# Minibinder mutations against a Bacteroidota response regulator

The target is a response regulator from Bacteroidota, or possibly one domain of it.

Target sequence: MIKKLLCIDDDVTTLMLIKMVTEKASFAKEVVVAMNGKEALAYYENLLNEPASKQADYPRLIFLDLNMPVMNGWEFLEEFVRTYLPQFPDTKVVILSSSANPVDKEKAKLYPIIIGYISKPITADLLKMLVKK

Starting binder sequence: EEEEEEEREFDVFLERLAEKLKEVVRILFREFGFDVDEEYIARRLRRFLERVKEAAEGENFEINDFFRAFEEFWRELKEAQ

This is the structural model for those sequences.
Amino acid sequence: MIKKLLCIDDDVTTLMLIKMVTEKASFAKEVVVAMNGKEALAYYENLLNEPASKQADYPRLIFLDLNMPVMNGWEFLEEFVRTYLPQFPDTKVVILSSSANPVDKEKAKLYPIIIGYISKPITADLLKMLVKK
Amino acid sequence: EEEEEEEREFDVFLERLAEKLKEVVRILFREFGFDVDEEYIARRLRRFLERVKEAAEGENFEINDFFRAFEEFWRELKEAQ
Repeated sequence: MIKKLLCIDDDVTTLMLIKMVTEKASFAKEVVVAMNGKEALAYYENLLNEPASKQADYPRLIFLDLNMPVMNGWEFLEEFVRTYLPQFPDTKVVILSSSANPVDKEKAKLYPIIIGYISKPITADLLKMLVKK
Repeated sequence: EEEEEEEREFDVFLERLAEKLKEVVRILFREFGFDVDEEYIARRLRRFLERVKEAAEGENFEINDFFRAFEEFWRELKEAQ
């Protein structure tokens, strides 16, 4: 069971499903949600203004949707890796996609921080497989 | 007048959300091993959305309030199975 999961997706129904399925699988103690890349970056910027003890309690895993308005998943990832990853170095990313896109799947291989690329909807069995990895 | 327009916009949001939520509840029923009864799901979801609309007519109904309401609704559904 991970301590904190950050889910970044503009679809409210996807976020609700993730919260319920992760609860069923006992996957995370806390689930934080952000509805676009900009909100997700704001979460990390706010965390940098907290005491070191609270900064240490950062999400070790991000579920990242690629297709979002305002700031898409790739734009978020590029800024996160450049600006925030040095302070939050144990962060890993799983991309959640509603469709298989070979270009995006190949691009994901360029980022060591990305440990998975899976199709929505997420299931308890998929979550159990991620924990075993 | 502005309140009526905001209520109308919220009603449109709820209607568009209803179809997506039906699919979400269907998926959750399968994940939890419950029998998928489409009419029952639609009936329970309609009642939930009516409660959300009534709560939203009050003040300060934000997205986190919606998440909490759905979590409670899902808990009720699980218990009823």

All structures and binding effects here are computed, so however plausible they seem, they remain unmeasured predictions.

1. What does K20F+F70V do to the starting design, the initial reference? The variant ranks far lower and has no reliable binding pose. In the reference, binder Lys20 forms a salt bridge with target Asp11 and touches Thr13, while binder Phe70 rests on target Met16 and Met20. Phenylalanine cannot pair with a charge and valine has less reach, so either mutation could be responsible.

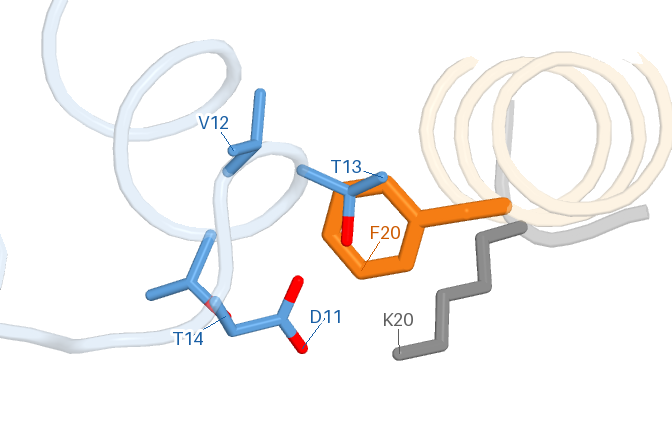
K20F near target Asp11 and Thr13, with the variant overlaid on the reference pose, the old side chain gray, the new one orange and target residues blue. In every panel, a dashed line is a polar contact in that particular model; the text counts only contacts that most of the models share.

2. How does E31T+E71M fare? It is predicted to be very harmful, and its placement is uncertain. Binder Glu31 normally lies against target Thr123 and hydrogen-bonds to the backbone of Ala124. Binder Glu71 forms a salt bridge with target Lys19 and touches Met20. Both carboxylates go at once, so their importance cannot be separated.

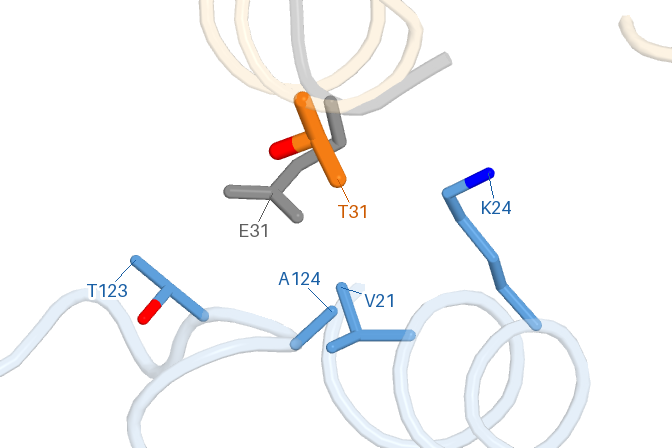
E31T with target Val21, Lys24, Thr123 and Ala124.

3. What follows from L21Q+V24N? The design ranks far lower, without a dependable pose. On the binder's first helix, Leu21 covers target Thr13 and Met16, and Val24 covers Thr13 and Leu17. Amides are costly to bury without hydrogen-bond partners, which may make them a poor match for this largely nonpolar surface.

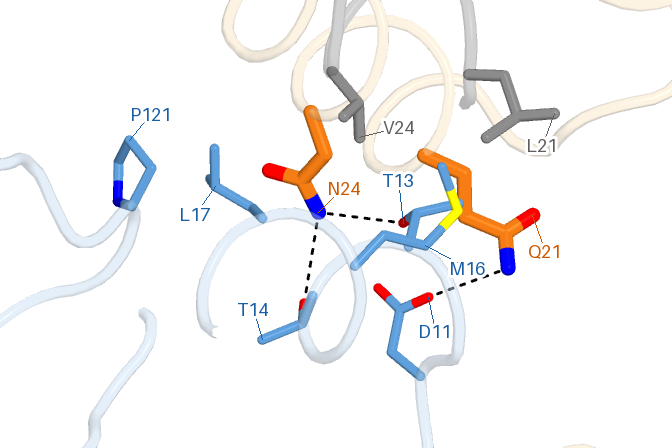
L21Q+V24N with target Thr13, Met16 and Leu17.

4. What is the effect of L28N+E31M? The pair is predicted to be very harmful, leaving no clear binding arrangement. Binder Leu28 sits against target Leu17 and Met20, greasy neighbors that probably suit leucine better than asparagine. Methionine at binder position 31 is also a poor substitute for a carboxylate as a hydrogen-bond acceptor.

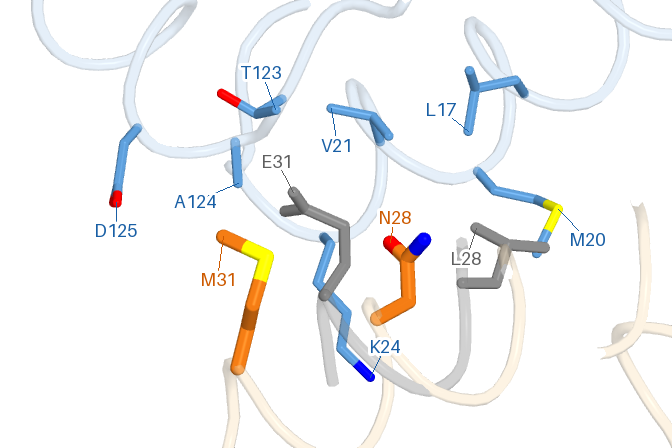
L28N+E31M with target Leu17, Met20, Thr123 and Ala124.

5. Where does E31T+F32Y rank? It ranks lower than the reference. Binder Tyr32 touches target Lys24 just as Phe32 does, but binder Thr31 now also meets Lys24, giving up the contacts with Thr123 and Ala124. Elsewhere, binder Phe67 loses touch with target Lys19. A plausible reading is that threonine is too short to reach the backbone that glutamate binds.

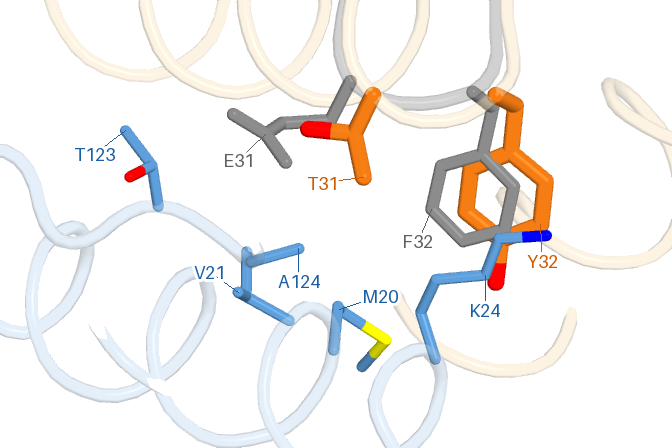
E31T+F32Y with target Lys24, Thr123 and Ala124.

6. How does the binder respond to L21S+V24S? It ranks far lower and cannot be placed with confidence. Two small, polar serines replace the binder side chains covering target Thr13, Met16 and Leu17. Since the amide pair fares similarly, the likely lesson is that at least one of these positions needs nonpolar bulk.

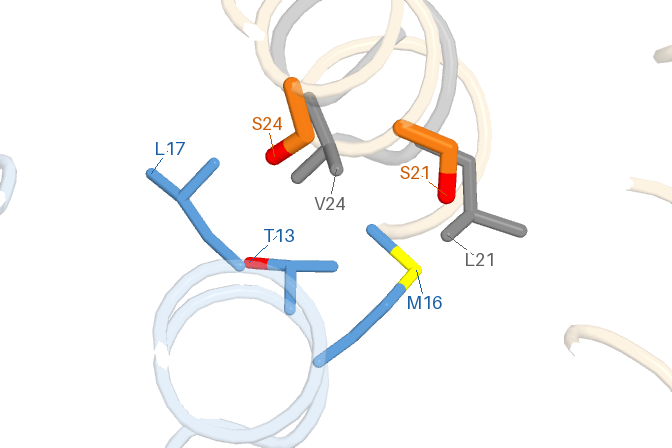
L21S+V24S with target Thr13, Met16 and Leu17.

7. What comes of I27N+E71D? This variant is predicted to be very harmful, and no trustworthy pose emerges. Binder Ile27 spans target Leu17 in a helix and Pro121 in a loop, a hydrophobic contact that asparagine would probably make poorly. Aspartate keeps the charge at binder position 71 but has less reach toward target Lys19. Either could matter.

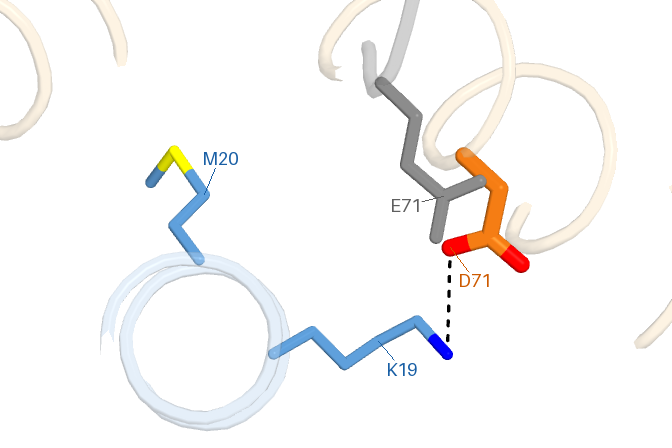
E71D with target Lys19 and Met20.

8. What about E31K+F32P? It ranks far lower, with the complex left uncertain. Lysine reverses the charge of binder Glu31 and cannot accept its hydrogen bond from target Ala124. Proline removes the binder ring that lies on target Lys24 and, lacking a backbone NH, may also distort the end of the first helix.

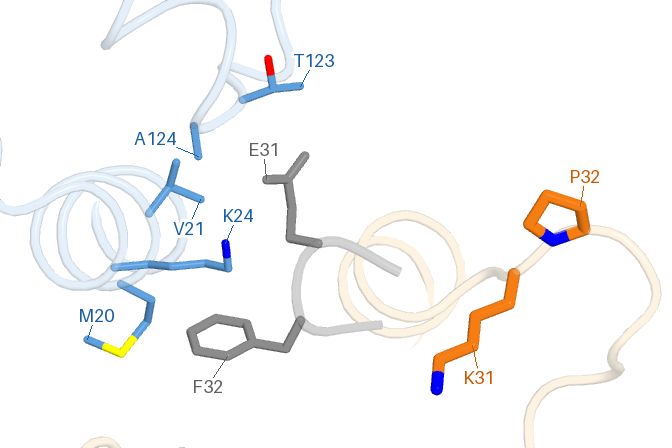
E31K+F32P overlaid on the reference pose, with target Lys24, Thr123 and Ala124.

9. How does E31Y+F70A compare with the reference? A large drop in rank results, and the pose is unreliable. Alanine strips away the binder ring that covers target Met16 and Met20, possibly leaving a gap. At binder position 31, a bulky tyrosine may fit badly where glutamate approaches the backbone of target Ala124.

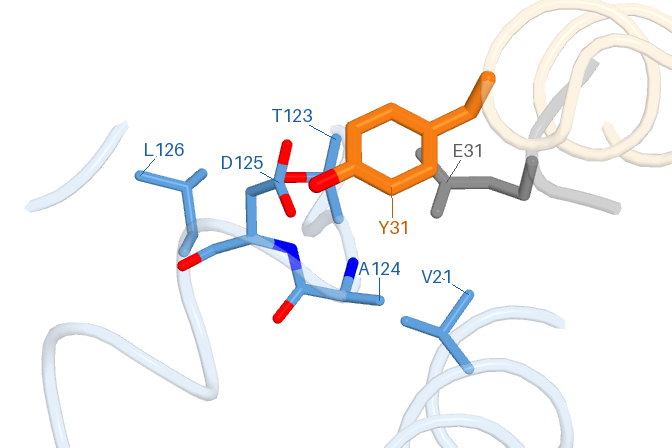
E31Y overlaid on the reference pose, with target Thr123, Ala124 and Asp125.

10. What happens with V24T+F67Y? The pair is predicted to be harmless, ranking about level, and is not carried forward. Binder Thr24 keeps valine's contact with target Leu17 but loses Thr13. Binder Tyr67 keeps phenylalanine's contacts with target Val12, Leu15 and Met16 but loses Lys19. Both resemble the residues they replace in shape, which may explain why the added hydroxyls are tolerated.

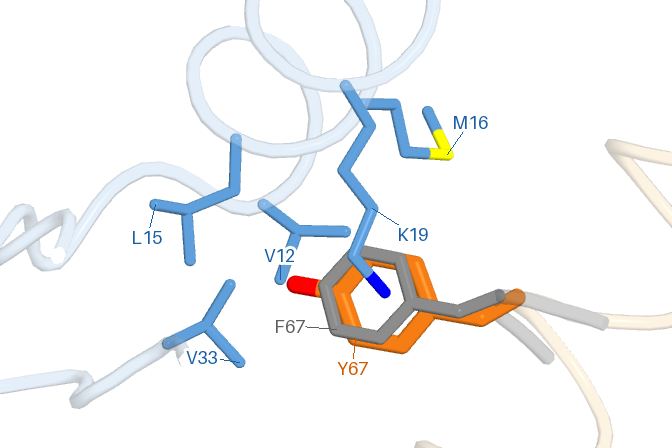
F67Y with target Val12, Leu15, Met16, Lys19 and Val33.

11. Where does E31H+E71K land? It ranks far lower and lacks a credible pose. Histidine differs in shape and charge from the binder glutamate that reaches target Ala124. Lysine at binder position 71 would face target Lys19, so an attraction may turn into a repulsion, though the pairing hides each mutation's share.

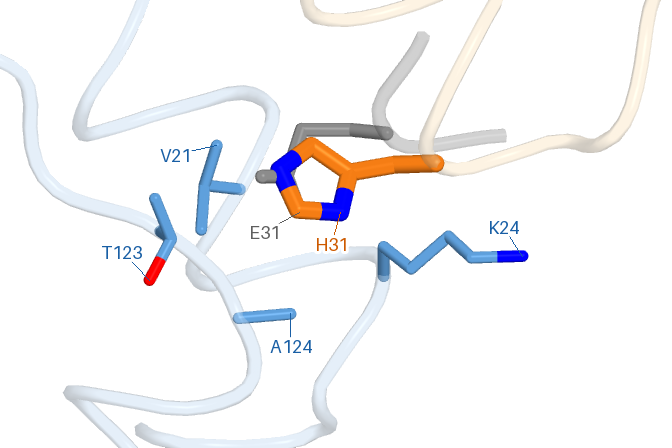
E31H with target Val21, Lys24, Thr123 and Ala124.

12. What does V24K+L28H bring? The prediction is that it is very harmful, with no well-defined complex. Binder Val24 and Leu28 both press on target Leu17, with Thr13 and Met20 to either side. A long, charged lysine and a polar histidine probably make a poor cover for that hydrophobic stretch.

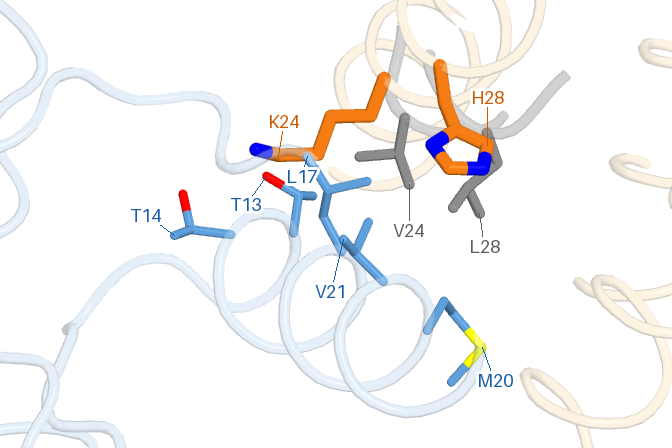
V24K+L28H overlaid on the reference pose, with target Thr13, Leu17 and Met20.

13. How does F32Y+F67V turn out? It is predicted to be harmless, with no real gain, so the reference stays. Binder Tyr32 still lies on target Lys24. Binder Val67 keeps only target Met16, dropping Val12, Leu15 and Lys19, and binder Leu21 slips off Met16. Apparently position 67 does not need its ring. The tolerance of F32Y here also points toward E31T as the cause of the drop in variant 5.

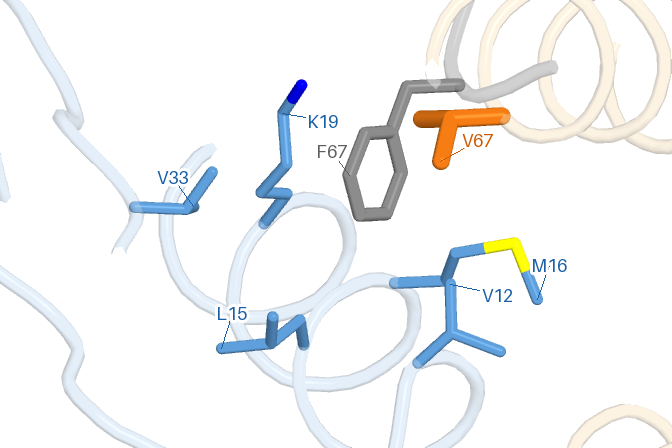
F67V with target Val12, Leu15, Met16, Lys19 and Val33.

14. What is the result of I27L+E71D? The variant ranks far lower, and its position on the target is unresolved. Leucine is as hydrophobic as binder Ile27 but branches differently, which could upset the fit against target Leu17 and Pro121. However, variant 7 also carries E71D, so the shortened acid near target Lys19 could account for both results.

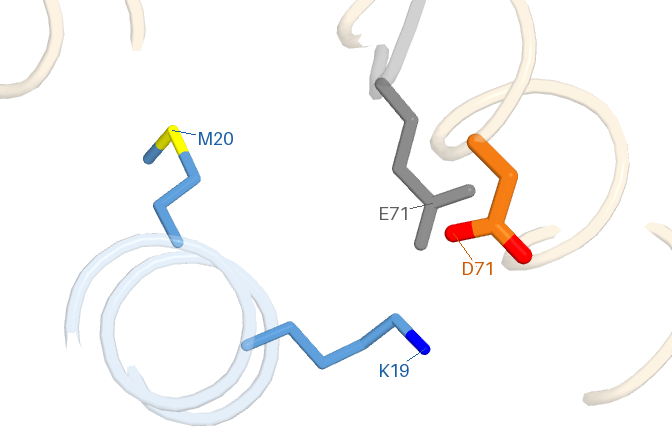
E71D with target Lys19 and Met20.

15. What does F66L+E71N do? It is predicted to be helpful and becomes the new reference. Binder Leu66 touches target Val12 and Met16, as Phe66 does. Binder Asn71 gives up the salt bridge with target Lys19 and only grazes Met20, while binder Leu21 loses target Met16. These contacts do not explain the gain, and neither mutation can take the credit alone. The salt bridge is evidently dispensable in this combination, so its loss is a doubtful explanation for the earlier drops.

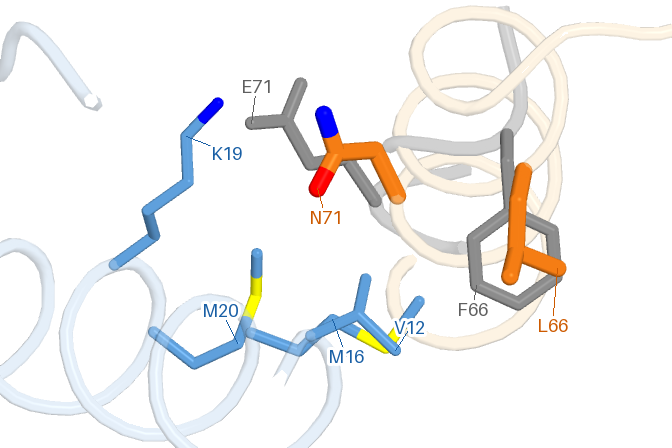
F66L+E71N with target Val12, Met16, Lys19 and Met20.

16. What does L21I+L28R do to this reference? It ranks far lower, without a convincing pose. Binder Leu21 now touches only target Thr13, and isoleucine is a modest change there. The likelier cause is arginine at binder position 28, which brings a charge to target Leu17 and Met20. That would fit the variants carrying asparagine or histidine at the same position.

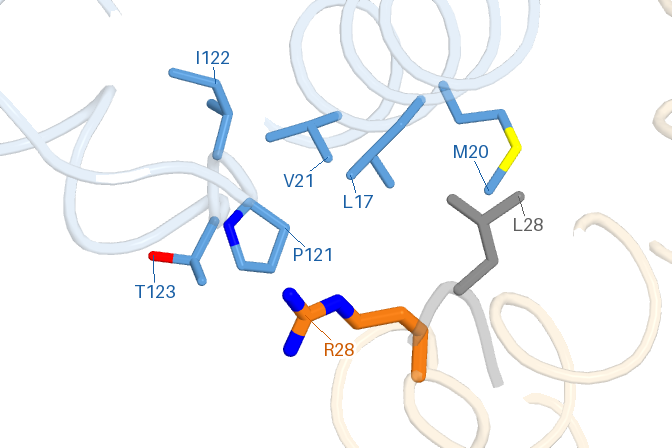
L28R with target Leu17, Met20, Val21 and Pro121.

17. How does E31Y+L66Y perform? It is predicted to be very harmful, and the binder has no secure placement. The glutamate that hydrogen-bonds to target Ala124 is gone again. Binder position 66 accommodates phenylalanine or leucine against target Val12 and Met16, so any trouble from tyrosine there may come from its hydroxyl. E31Y, shared with variant 9, could also be enough by itself.

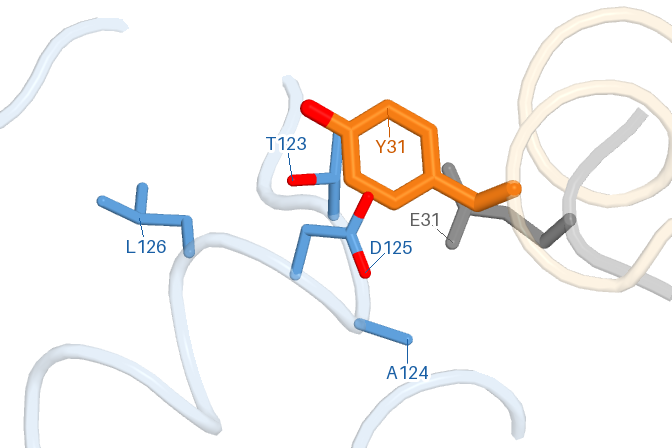
E31Y overlaid on the reference pose, with target Thr123, Ala124 and Asp125.

18. What changes with E9Q+L77I? The variant ranks higher and takes over as the reference. Neither binder position 9, in the first helix, nor 77, in the third, has a lasting contact with the target before or after. Removing a charge or altering the binder's own packing might help indirectly, but the contacts offer no explanation.

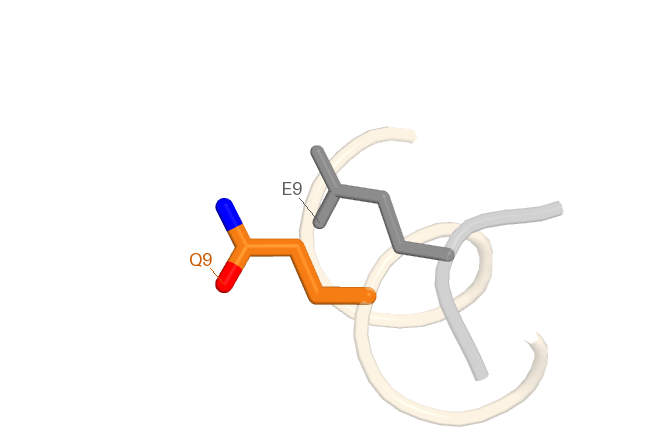
E9Q, with no target residue near enough to be drawn.

19. What is the effect of E2D+L45M? The pair is predicted to be harmful, so the reference stays. Binder positions 2 and 45, in the first and second helices, make no consistent contact with the target in either design. Aspartate favors helices less than glutamate does, and methionine is more flexible than leucine, so an effect on the binder's fold is possible, though speculative.

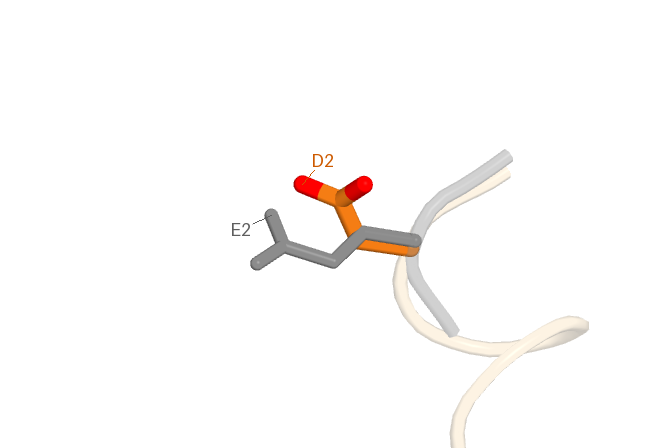
E2D, with no target residue near enough to be drawn.

The best design overall is variant 18, which carries E9Q+F66L+E71N+L77I. It ranks far higher than the start, and its interface is predicted with confidence.

Final binder sequence: EEEEEEERQFDVFLERLAEKLKEVVRILFREFGFDVDEEYIARRLRRFLERVKEAAEGENFEINDLFRAFNEFWREIKEAQ

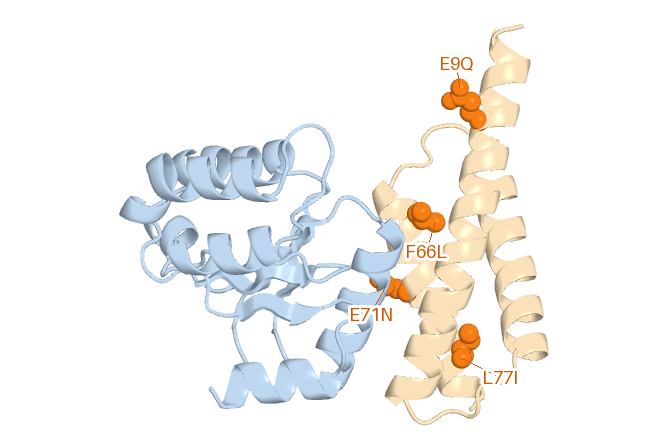
The whole final complex, with the target pale blue, the binder pale orange and the side chains that differ from the start as orange spheres.

What does this target want from a binder? The predictions favor hydrophobic cover for the helical face formed by target Val12, Thr13, Met16, Leu17 and Met20. The binder's first helix supplies Leu21, Val24, Ile27 and Leu28, with threonine tolerated at 24. Its third helix supplies Ile63 against target Val12 and Met35, Leu66 and Phe70 against Met16, and Trp74 against Met20, although Ile63 and Trp74 are untested. Binder Phe67 reaches from target Val12 to Val33, yet tyrosine or valine can stand in for it. Either phenylalanine or tyrosine at binder position 32 suits target Lys24.

At the edges, the predictions favor keeping binder Lys20 paired with target Asp11 and, with more evidence, binder Glu31 hydrogen-bonded to the backbone of target Ala124. Every variant that replaces Glu31 ranks lower. A salt bridge to target Lys19 appears optional, since the best design has asparagine at binder position 71.

The predictions disfavor charged or strongly polar side chains at binder positions 21, 24, 27 and 28, a small residue at 70, proline at 32, and aspartate, lysine or methionine at 71. Because every variant carries two mutations, these preferences are inferences from pairs.